The target was the taurine transporter ATP-binding subunit from Pseudomonadota.

Target sequence: MLRVQNASVFFPGRDGGVIHALDRASLDIDANSIVVALGASGCGKSTLLNAIAGFLPLSEGSITLDGRPVERPGADRGVVFQKDTLLPWKSVLDNVALGLDFAGLPLRDRRDRAMDLLRLVGLEGFAKAAPHELSGGMRQRVGIARALATDPKILLMDEPFGALDSLTREQMQELLVDVWARTGKRIFFITHSIEEALFLGTTLVVMSPRPGRIVARFDLDFVRRFAAERDVRAILSDPEFGDLHNRIRDLVHRPHHATAHRGETLQ

Starting nanobody, numbered sequentially rather than by an antibody scheme: EVQLVESGGGLVQPGRSLTLSCAASGFTLDADNNGWYRQAPGKQRELVAAIDGGGTKYADSVKGRFTISRDNAKNSIYLQMNSLRPEDTALYYCAAADRARALLLYWGQGTQVTVSS

A model of the two together, with the target as the first chain:
């Protein structure tokens, strides 16, 4: 269980005031769940992700992973960024193997496990390639494999598909669902796309800016249906999907949102 | 706050030398996972030199002329550029991965090197 309890982050403002980047956010991320945070620019979703990663200290509240405080970066939280962060001077295989350096494994065992991870993301044939030889979607697949290499308890994903064209993005979303179904990892995923949030999330939280707050929560089943039935078209054409899309669009565009209460839970 | 700041660029005549430096702040440079890139106008960014896996790597075009090094006490990496040619004219970037931040790759703003008579 990853647990965020009343997490706040304050920054000094340029005019001597205080910026409330995150204000008393609370959420839980269980095993076999994808929690998606959705909101406009400046709503605190990246601040929340960075706090969970241990990159950013909290001003108030706490974050725990399996009962232990999260106060610094650690291998038990794998991170996938929007811009690929592959080291351009390393091969694809060597980029994935970097995640395994924390494990202290012999070199042969690191390469074998890195190859298994490349197979998981469908890139075993590109092990010797340089990152510049890959498409944007292929580079993100390598990033996912590298993040999984530490065997983390949770994947943190910061708009990982935001720079991809729509067809490639759809392929990457389906891959992520396959990886999630096969590995059972906890995922915290941030996006500004309502359709992406509805498709991927087992739980969707809507965030509003100034201060950054969680203002609504939805429990969803579309990703589990896709994992079982593999029919994207049936999911996207479901009237409930369209109805939720419209409700969430209205919440995101309001300057002041209603507090997130149980009346907005889908289940 | 994390930054990489390059310095040491400038205008120089062919055959001369320059030393570029890159100072990291907000994180500690790793023993490897850092390097120098360059981008000439209208061209893609290319590797110049890297510290990788206990060794150094160089682009073929700079081997024997350029040397990458690191100073742990100053949290900095350097590029010694000897026997400069007009073809070395480019914007030079420092890049480093922060292992403590899941290998997040940082880039500097770049420092211009112009080699002309």
């Amino acid at each position: 269980m990853l647990r965020v309890q009343n997490a706040s982050v304050f920054f000094p403002g340029r005019d001597g005031g205080v910026i409330h980047a995150l204000d008393r956010a609370s959420l839980d991320i269980d095993a076999n769940s994808i929690v998606v945070a959705l909101g406009a620019s400046g709503c605190g979703k990246s601040t929340l992700l960075n706090a969970i990663a241990g990159f950013l200290p909290l001003s108030e509240g706490s974050i725990t992973l399996d009962g232990r405080p999260v106060e610094r970066p650690g291998a038990d939280r794998g991170v996938v960024f929007q811009k690929d962060t592959l080291l351009p001077w390393k091969s694809v295989l060597d980029n994935v193997a970097l995640g395994l350096d924390f494990a202290g494994l012999p070199l042969r065992d690191r390469r074998d496990r890195a190859m298994d991870l490349l197979r998981l993301v469908g890139l075993e044939g590109f092990a010797k390639a340089a990152p510049h030889e890959l498409s944007g979607g292929m580079r993100q697949r390598v990033g996912i494999a590298r993040a999984l290499a530490t065997d983390p308890k949770i994947l943190l994903m910061d708009e990982p598909f935001g720079a991809l064209d729509s067809l490639t993005r759809e392929q990457m979303q389906e891959l992520l669902v396959d990886v999630w179904a096969r590995t059972g990892k906890r995922i915290f995923f941030i996006t500004h796309s309502i359709e992406e949030a509805l498709f991927l999330g087992t739980t969707l939280v809507v965030m509003s800016p100034r201060p950054g707050r969680i203002v609504a929560r939805f429990d969803l089943d579309f990703v589990r249906r896709f994992a079982a039935e593999r029919d994207v078209r049936a999911i996207l054409s479901d009237p409930e999907f369209g109805d939720l899309h419209n409700r969430i669009r209205d919440l995101v565009h309001r300057p002041h949102h209603a507090t997130a209460h149980r009346g907005e839970t889908l289940q | 706050e994390v930054q990489l700041v390059e310095s040491g660029g400038g205008l120089v005549q062919p055959g001369r030398s320059l030393t570029l430096s890159c100072a990291a702040s907000g994180f500690t440079l790793d023993a490897d996972n850092n390097g120098w890139y360059r981008q000439a106008p209208g061209k893609q960014r290319e590797l110049v030199a890297a510290i990788d896996g206990g060794g150094t790597k160089y682009a073929d075009s700079v081997k024997g002329r350029f040397t990458i090094s690191r100073d742990n006490a100053k949290n900095s990496i350097y590029l010694q550029m000897n026997s400069l040619r007009p073809e070395d004219t480019a914007l030079y970037y420092c890049a480093a991965a922060d292992r403590a931040r899941a290998l997040l790759l940082y880039w500097g703003q770049g420092t211009q090197v112009t080699v002309s008579s």

Every structure and binding outcome below was predicted by computation, and none was measured.

## Candidate 1: Arg101Tyr

The substitution Arg101Tyr, in the binder's CDR3, was predicted to destabilize the complex. Arginine had rested against target Phe55, but the tyrosine variant could not be placed on the target with confidence, so its contacts were unknown. An aromatic neighbour was apparently not reason enough to trade a flexible, charged side chain for a rigid ring. The starting design remained the incumbent.

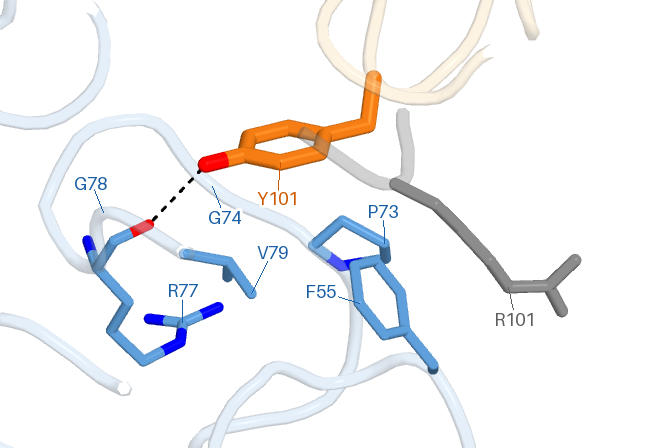
Arg101Tyr is shown near target Phe55, Pro73, Arg77 and Val79, with the old side chain gray, the new one orange and target residues blue. The close-ups each come from a single predicted structure, whose polar contacts are dashed; a bond that most other predictions lack is treated as absent in the text.

## Candidate 2: Leu103Tyr

With Leu103Tyr in CDR3, the nanobody was expected to be a stronger binder. Leucine had packed against target Leu98 and Arg146. Tyrosine kept the Leu98 contact, gave up Arg146 and formed a hydrogen bond to target Asp101, while binder Leu105 gained contact with target Leu87. A ring tipped with a hydroxyl plausibly suited this helical surface, where nonpolar and acidic residues lie together. This candidate became the incumbent.

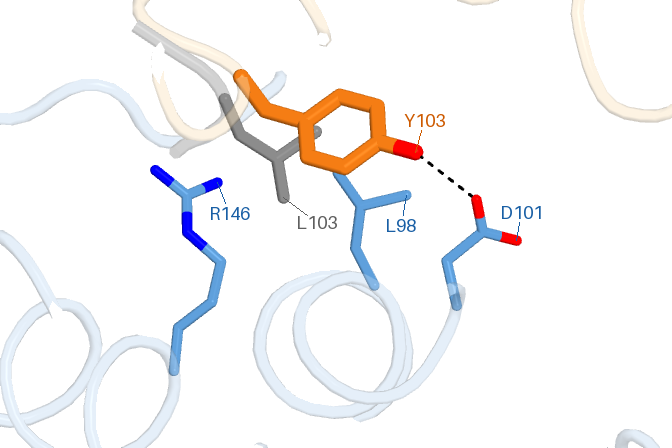
Leu103Tyr is shown with target Leu98, Asp101 and Arg146.

## Candidate 3: Arg99His

A weaker binder was expected from Arg99His, also in CDR3. The incumbent's arginine only grazed target Asp101, and histidine made no consistent contact with the target. Binder Leu105 also lost its packing against target Leu87. Histidine is shorter and mostly uncharged at neutral pH, so it may have forfeited an attraction to the aspartate that mattered even without close contact. Arg99 was retained.

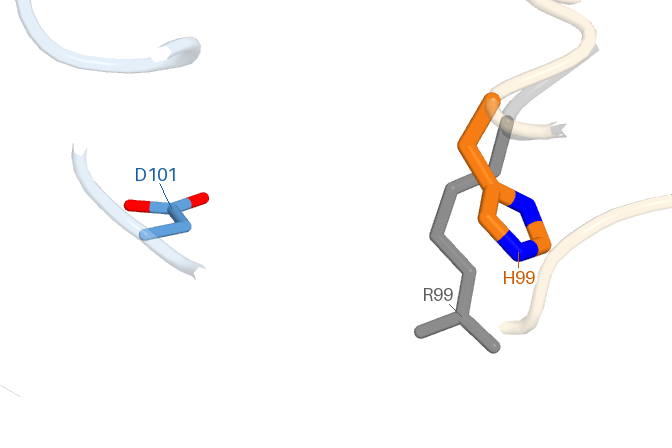
Arg99His is shown with target Asp101.

## Candidate 4: Tyr103Phe

Tyr103Phe, which removed the hydroxyl from the CDR3 tyrosine, left the predicted stability of the complex essentially unchanged. Phenylalanine still lay against target Leu98 but could not form the hydrogen bond to target Asp101. The comparison suggested that the earlier gain over leucine owed more to the aromatic ring than to that bond. The incumbent kept Tyr103.

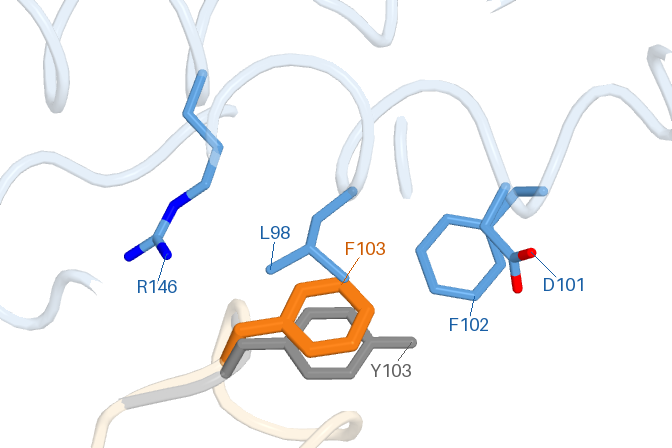
Tyr103Phe appears among target Leu98, Asp101, Phe102 and Arg146.

## Candidate 5: Tyr103Asp

At the same position, Tyr103Asp was predicted to destabilize the complex greatly. Tyrosine had engaged target Leu98 and Asp101, whereas no reliable binding arrangement emerged for the aspartate variant. Chemistry offered a likely explanation: the substitution removed the ring that covered Leu98 and would have brought a negative charge close to the acidic Asp101. The candidate was set aside.

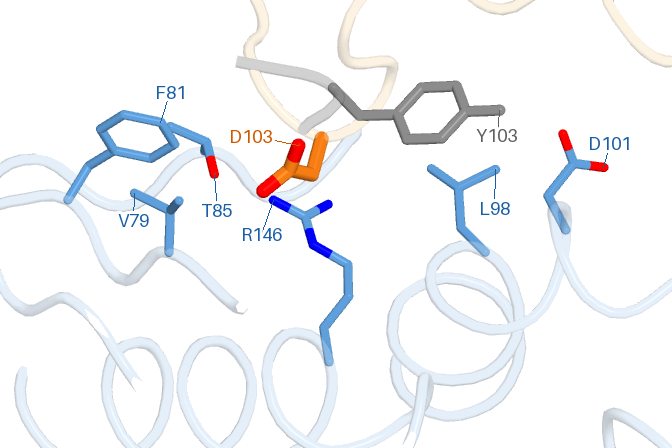
Tyr103Asp, laid onto the earlier design's pose, is shown with target residues including Leu98, Asp101 and Arg146.

## Candidate 6: Leu104Arg

The neighbouring CDR3 substitution, Leu104Arg, was predicted to stabilize the complex. Both side chains packed against target Phe81, and binder Arg99 gained a contact with target Phe102. Arginine can lay its hydrocarbon stem or its flat, cationic tip against an aromatic ring while tolerating water better than leucine. Either that versatility or the added Arg99 contact might have supplied the benefit. Arg104 joined Tyr103 in the incumbent.

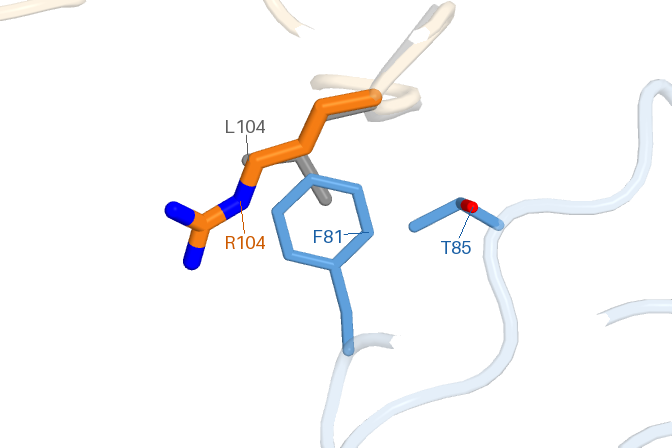
Leu104Arg is shown beside target Phe81 and Thr85.

## Candidate 7: Ala102Gly

The candidate carrying Ala102Gly in CDR3 was expected to be a weaker binder. Alanine had sat against target Val79 and Phe81, while glycine only brushed target Phe81 and Arg146. Binder Tyr103 gained a hydrogen bond to the backbone of target Leu98, but losing the methyl group, and perhaps loosening the loop, appeared to cost more. Ala102 stayed.

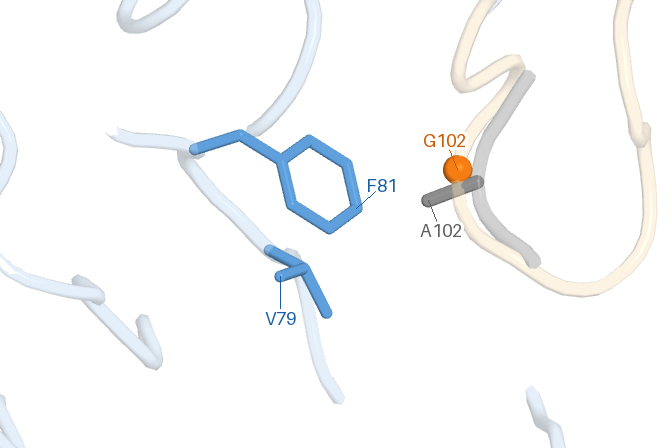
Ala102Gly is shown with target Val79 and Phe81.

## Candidate 8: Gly35Ile

In CDR1, Gly35Ile was predicted to destabilize the complex. Glycine had scarcely reached target Trp89. Isoleucine packed against it, and binder Tyr103 gained a hydrogen bond to the backbone of target Leu98. However, binder Ala50 and Ala95 lost their packing on Trp89, and binder Lys57 lost its hydrogen bond to that residue's backbone. The added bulk probably displaced the tryptophan from its existing partners, and glycine was kept.

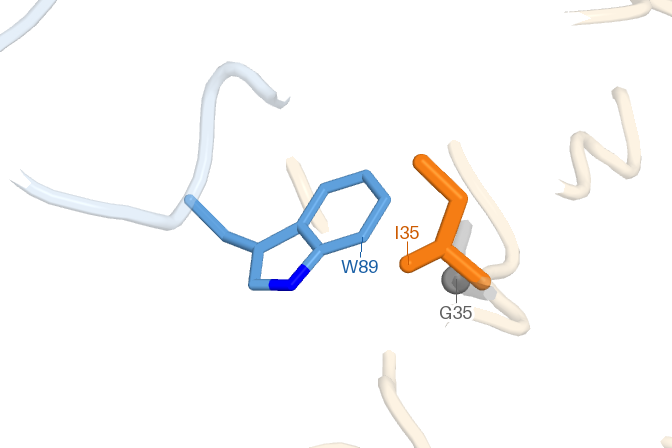
Gly35Ile appears next to target Trp89.

## Candidate 9: Arg101Asn

Arg101Asn put a short, neutral amide into CDR3 and was expected to give a weaker binder. Like arginine, asparagine packed against target Phe55, and binder Tyr37 even gained a hydrogen bond to the backbone of target Trp89. The contacts therefore did not explain the decline. Arginine's reach or charge may have mattered, and the incumbent was unchanged.

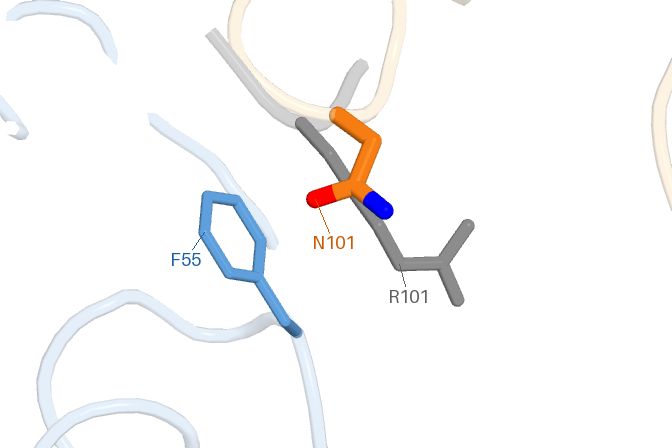
Arg101Asn is shown with target Phe55.

## Candidate 10: Asn34Pro

Introducing proline into CDR1 through Asn34Pro was predicted to destabilize the complex. Neither residue made more than glancing contact with target Trp89. The differences lay in CDR3, where Arg99 lost contact with target Phe102 and Leu105 with target Leu87. Proline restricts the backbone and lacks an amide hydrogen, so it may have disturbed the structure supporting that loop. Asn34 was retained.

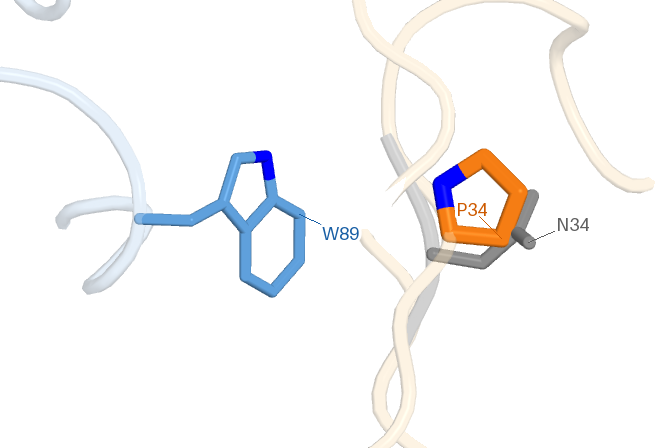
Asn34Pro is shown near target Trp89.

## Candidate 11: Arg101Val

With the small, branched side chain of Arg101Val in CDR3, the nanobody was expected to be a weaker binder. Valine preserved the packing against target Phe55, so the contacts gave no clear cause. Aromatic, polar and aliphatic replacements had now all fallen short, suggesting a preference for a long, positive side chain, possibly through a cation–π interaction with Phe55. Arg101 stayed in place.

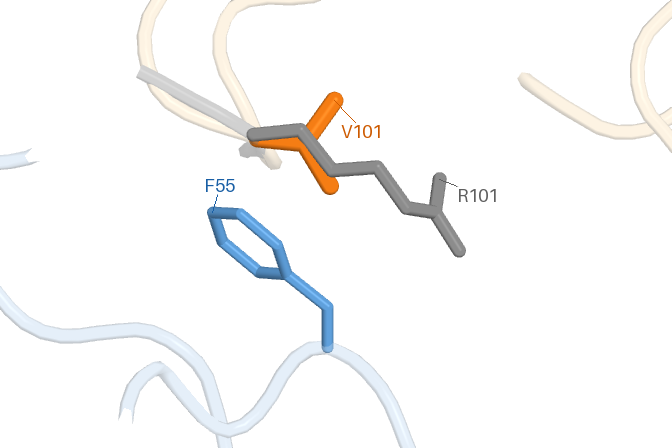
Arg101Val appears beside target Phe55.

## Candidate 12: Arg99Phe

The CDR3 substitution Arg99Phe was predicted to destabilize the complex severely. In this incumbent, arginine formed a salt bridge with target Asp101 and packed against target Phe102. Phenylalanine held no lasting contact with either. Together with the histidine result, this implied that a ring could not stand in for arginine's charge and reach, even with an aromatic partner nearby. The incumbent stood.

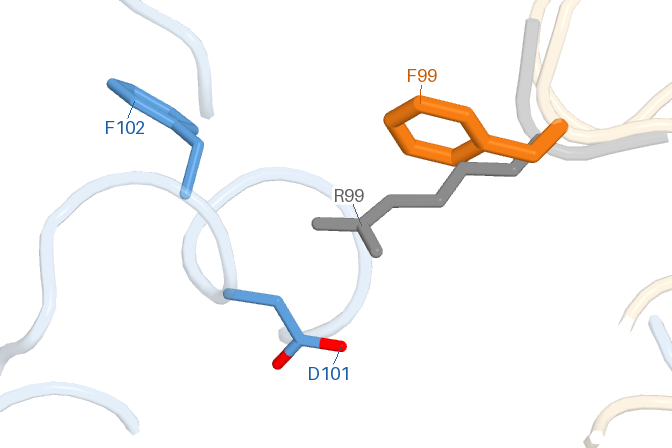
Arg99Phe is shown with target Asp101 and Phe102.

## Candidate 13: Leu105Ser

Leu105Ser, near the end of CDR3, was expected to make a much weaker binder. Leucine had packed against Thr85 and Leu87 in a target loop, whereas serine merely skimmed target Thr85, Leu86 and Leu87. Binder Arg99 also lost contact with target Phe102. A small polar side chain presumably left this largely nonpolar stretch poorly covered. Leu105 was kept.

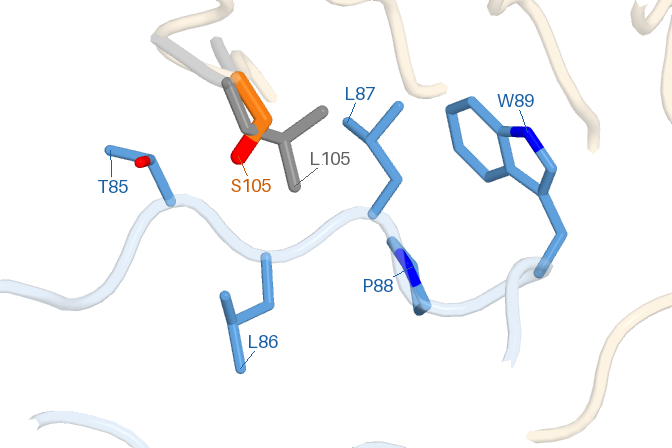
Leu105Ser is shown alongside target Thr85, Leu86, Leu87, Pro88 and Trp89.

## Candidate 14: Leu29Ile

Leu29Ile, an exchange of isomers in CDR1, was predicted to stabilize the complex greatly. Neither side chain touched the target consistently, although binder Leu105 gained packing against target Pro88. Moving the branch point may have altered the nanobody's internal packing and hence the presentation of its loops, but the contacts did not account for so large an effect. Ile29 was carried forward in the new incumbent.

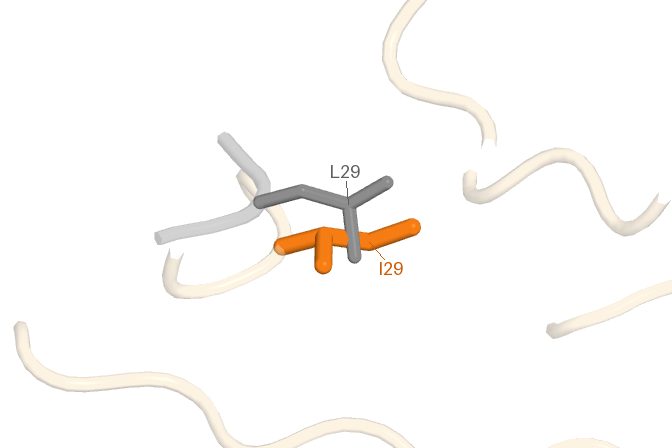
Leu29Ile is shown with no target residue close enough to be drawn.

## Candidate 15: Asp52Asn

In CDR2, Asp52Asn was expected to yield a weaker binder. Both residues packed against target Trp89, but aspartate's salt bridge with target Lys90 became a hydrogen bond from a neutral amide. Because the two side chains are nearly identical in size and shape, the negative charge was the likely source of aspartate's advantage. Asp52 remained.

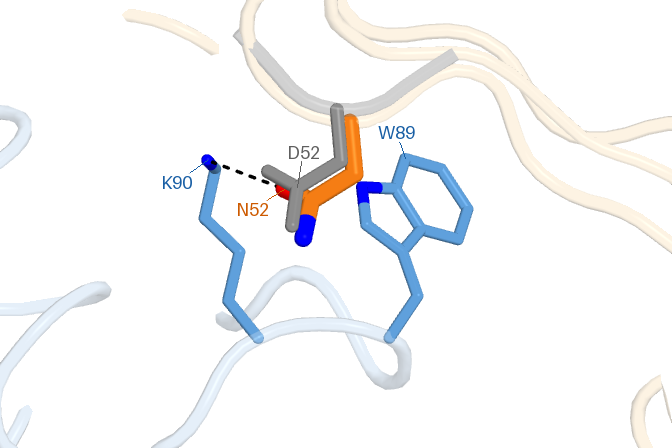
Asp52Asn is shown with target Trp89 and Lys90.

## Candidate 16: Ala50Trp

Enlarging a CDR2 side chain through Ala50Trp was predicted to destabilize the complex. The new tryptophan packed against target Trp89, as alanine had, and binder Leu47 gained contact there too. Yet binder Lys57 lost its hydrogen bond to the Trp89 backbone, binder Leu105 lost contact with Trp89, and binder Trp107 parted from target Pro88. As at binder position 35, extra bulk seemed to unsettle the fit of this target loop. Ala50 was retained.

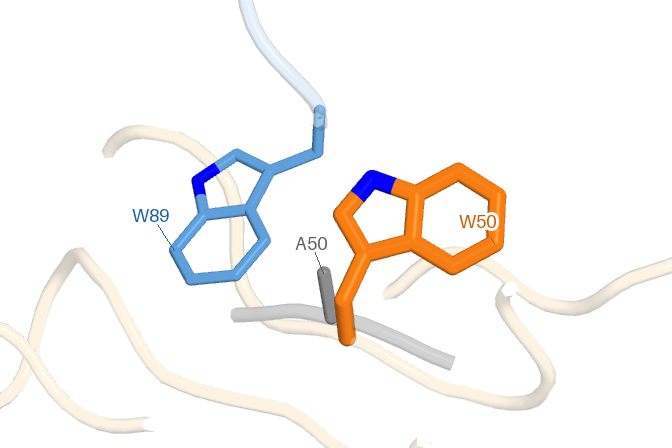
Ala50Trp appears next to target Trp89.

## The resulting design

The best design overall combined Leu29Ile, Leu103Tyr and Leu104Arg, and was expected to be a much stronger binder than the starting nanobody. Its interface was predicted with confidence.

Final sequence: EVQLVESGGGLVQPGRSLTLSCAASGFTIDADNNGWYRQAPGKQRELVAAIDGGGTKYADSVKGRFTISRDNAKNSIYLQMNSLRPEDTALYYCAAADRARAYRLYWGQGTQVTVSS

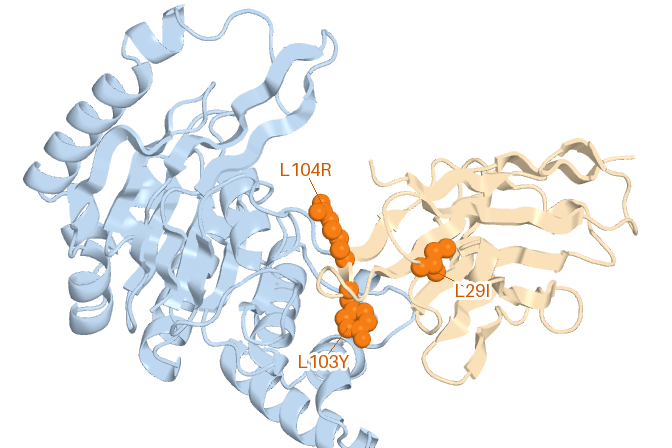
The whole final complex is shown with the target pale blue, the binder pale orange and the side chains that differ from the start as orange spheres.

## What the predictions favored

CDR3 carried much of the modelled interface. The predictions favored arginine at binder position 99, which formed a salt bridge with target Asp101, and at positions 101 and 104, which lay against target Phe55 and Phe81 respectively. They preferred alanine over glycine at binder position 102, beside target Phe81, and an aromatic ring at position 103 against target Leu98, with tyrosine and phenylalanine about equal. Binder Leu105 supplied nonpolar bulk across target Thr85, Leu87, Pro88 and Trp89.

Around target Trp89, the predictions favored leaving room, with small residues at binder positions 35 and 50. In that arrangement, binder Tyr37 packed against the tryptophan, binder Lys57 hydrogen-bonded to its backbone, and the negative charge of binder Asp52 paired with target Lys90. Away from the interface, isoleucine was strongly preferred to leucine at binder position 29, for reasons that remained uncertain.

The binder changes most worth avoiding were aspartate at 103, phenylalanine at 99 and serine at 105. The predictions also disfavored replacing Arg101, neutralizing Asp52, placing proline at 34 and crowding target Trp89, where new contacts came at the expense of existing ones.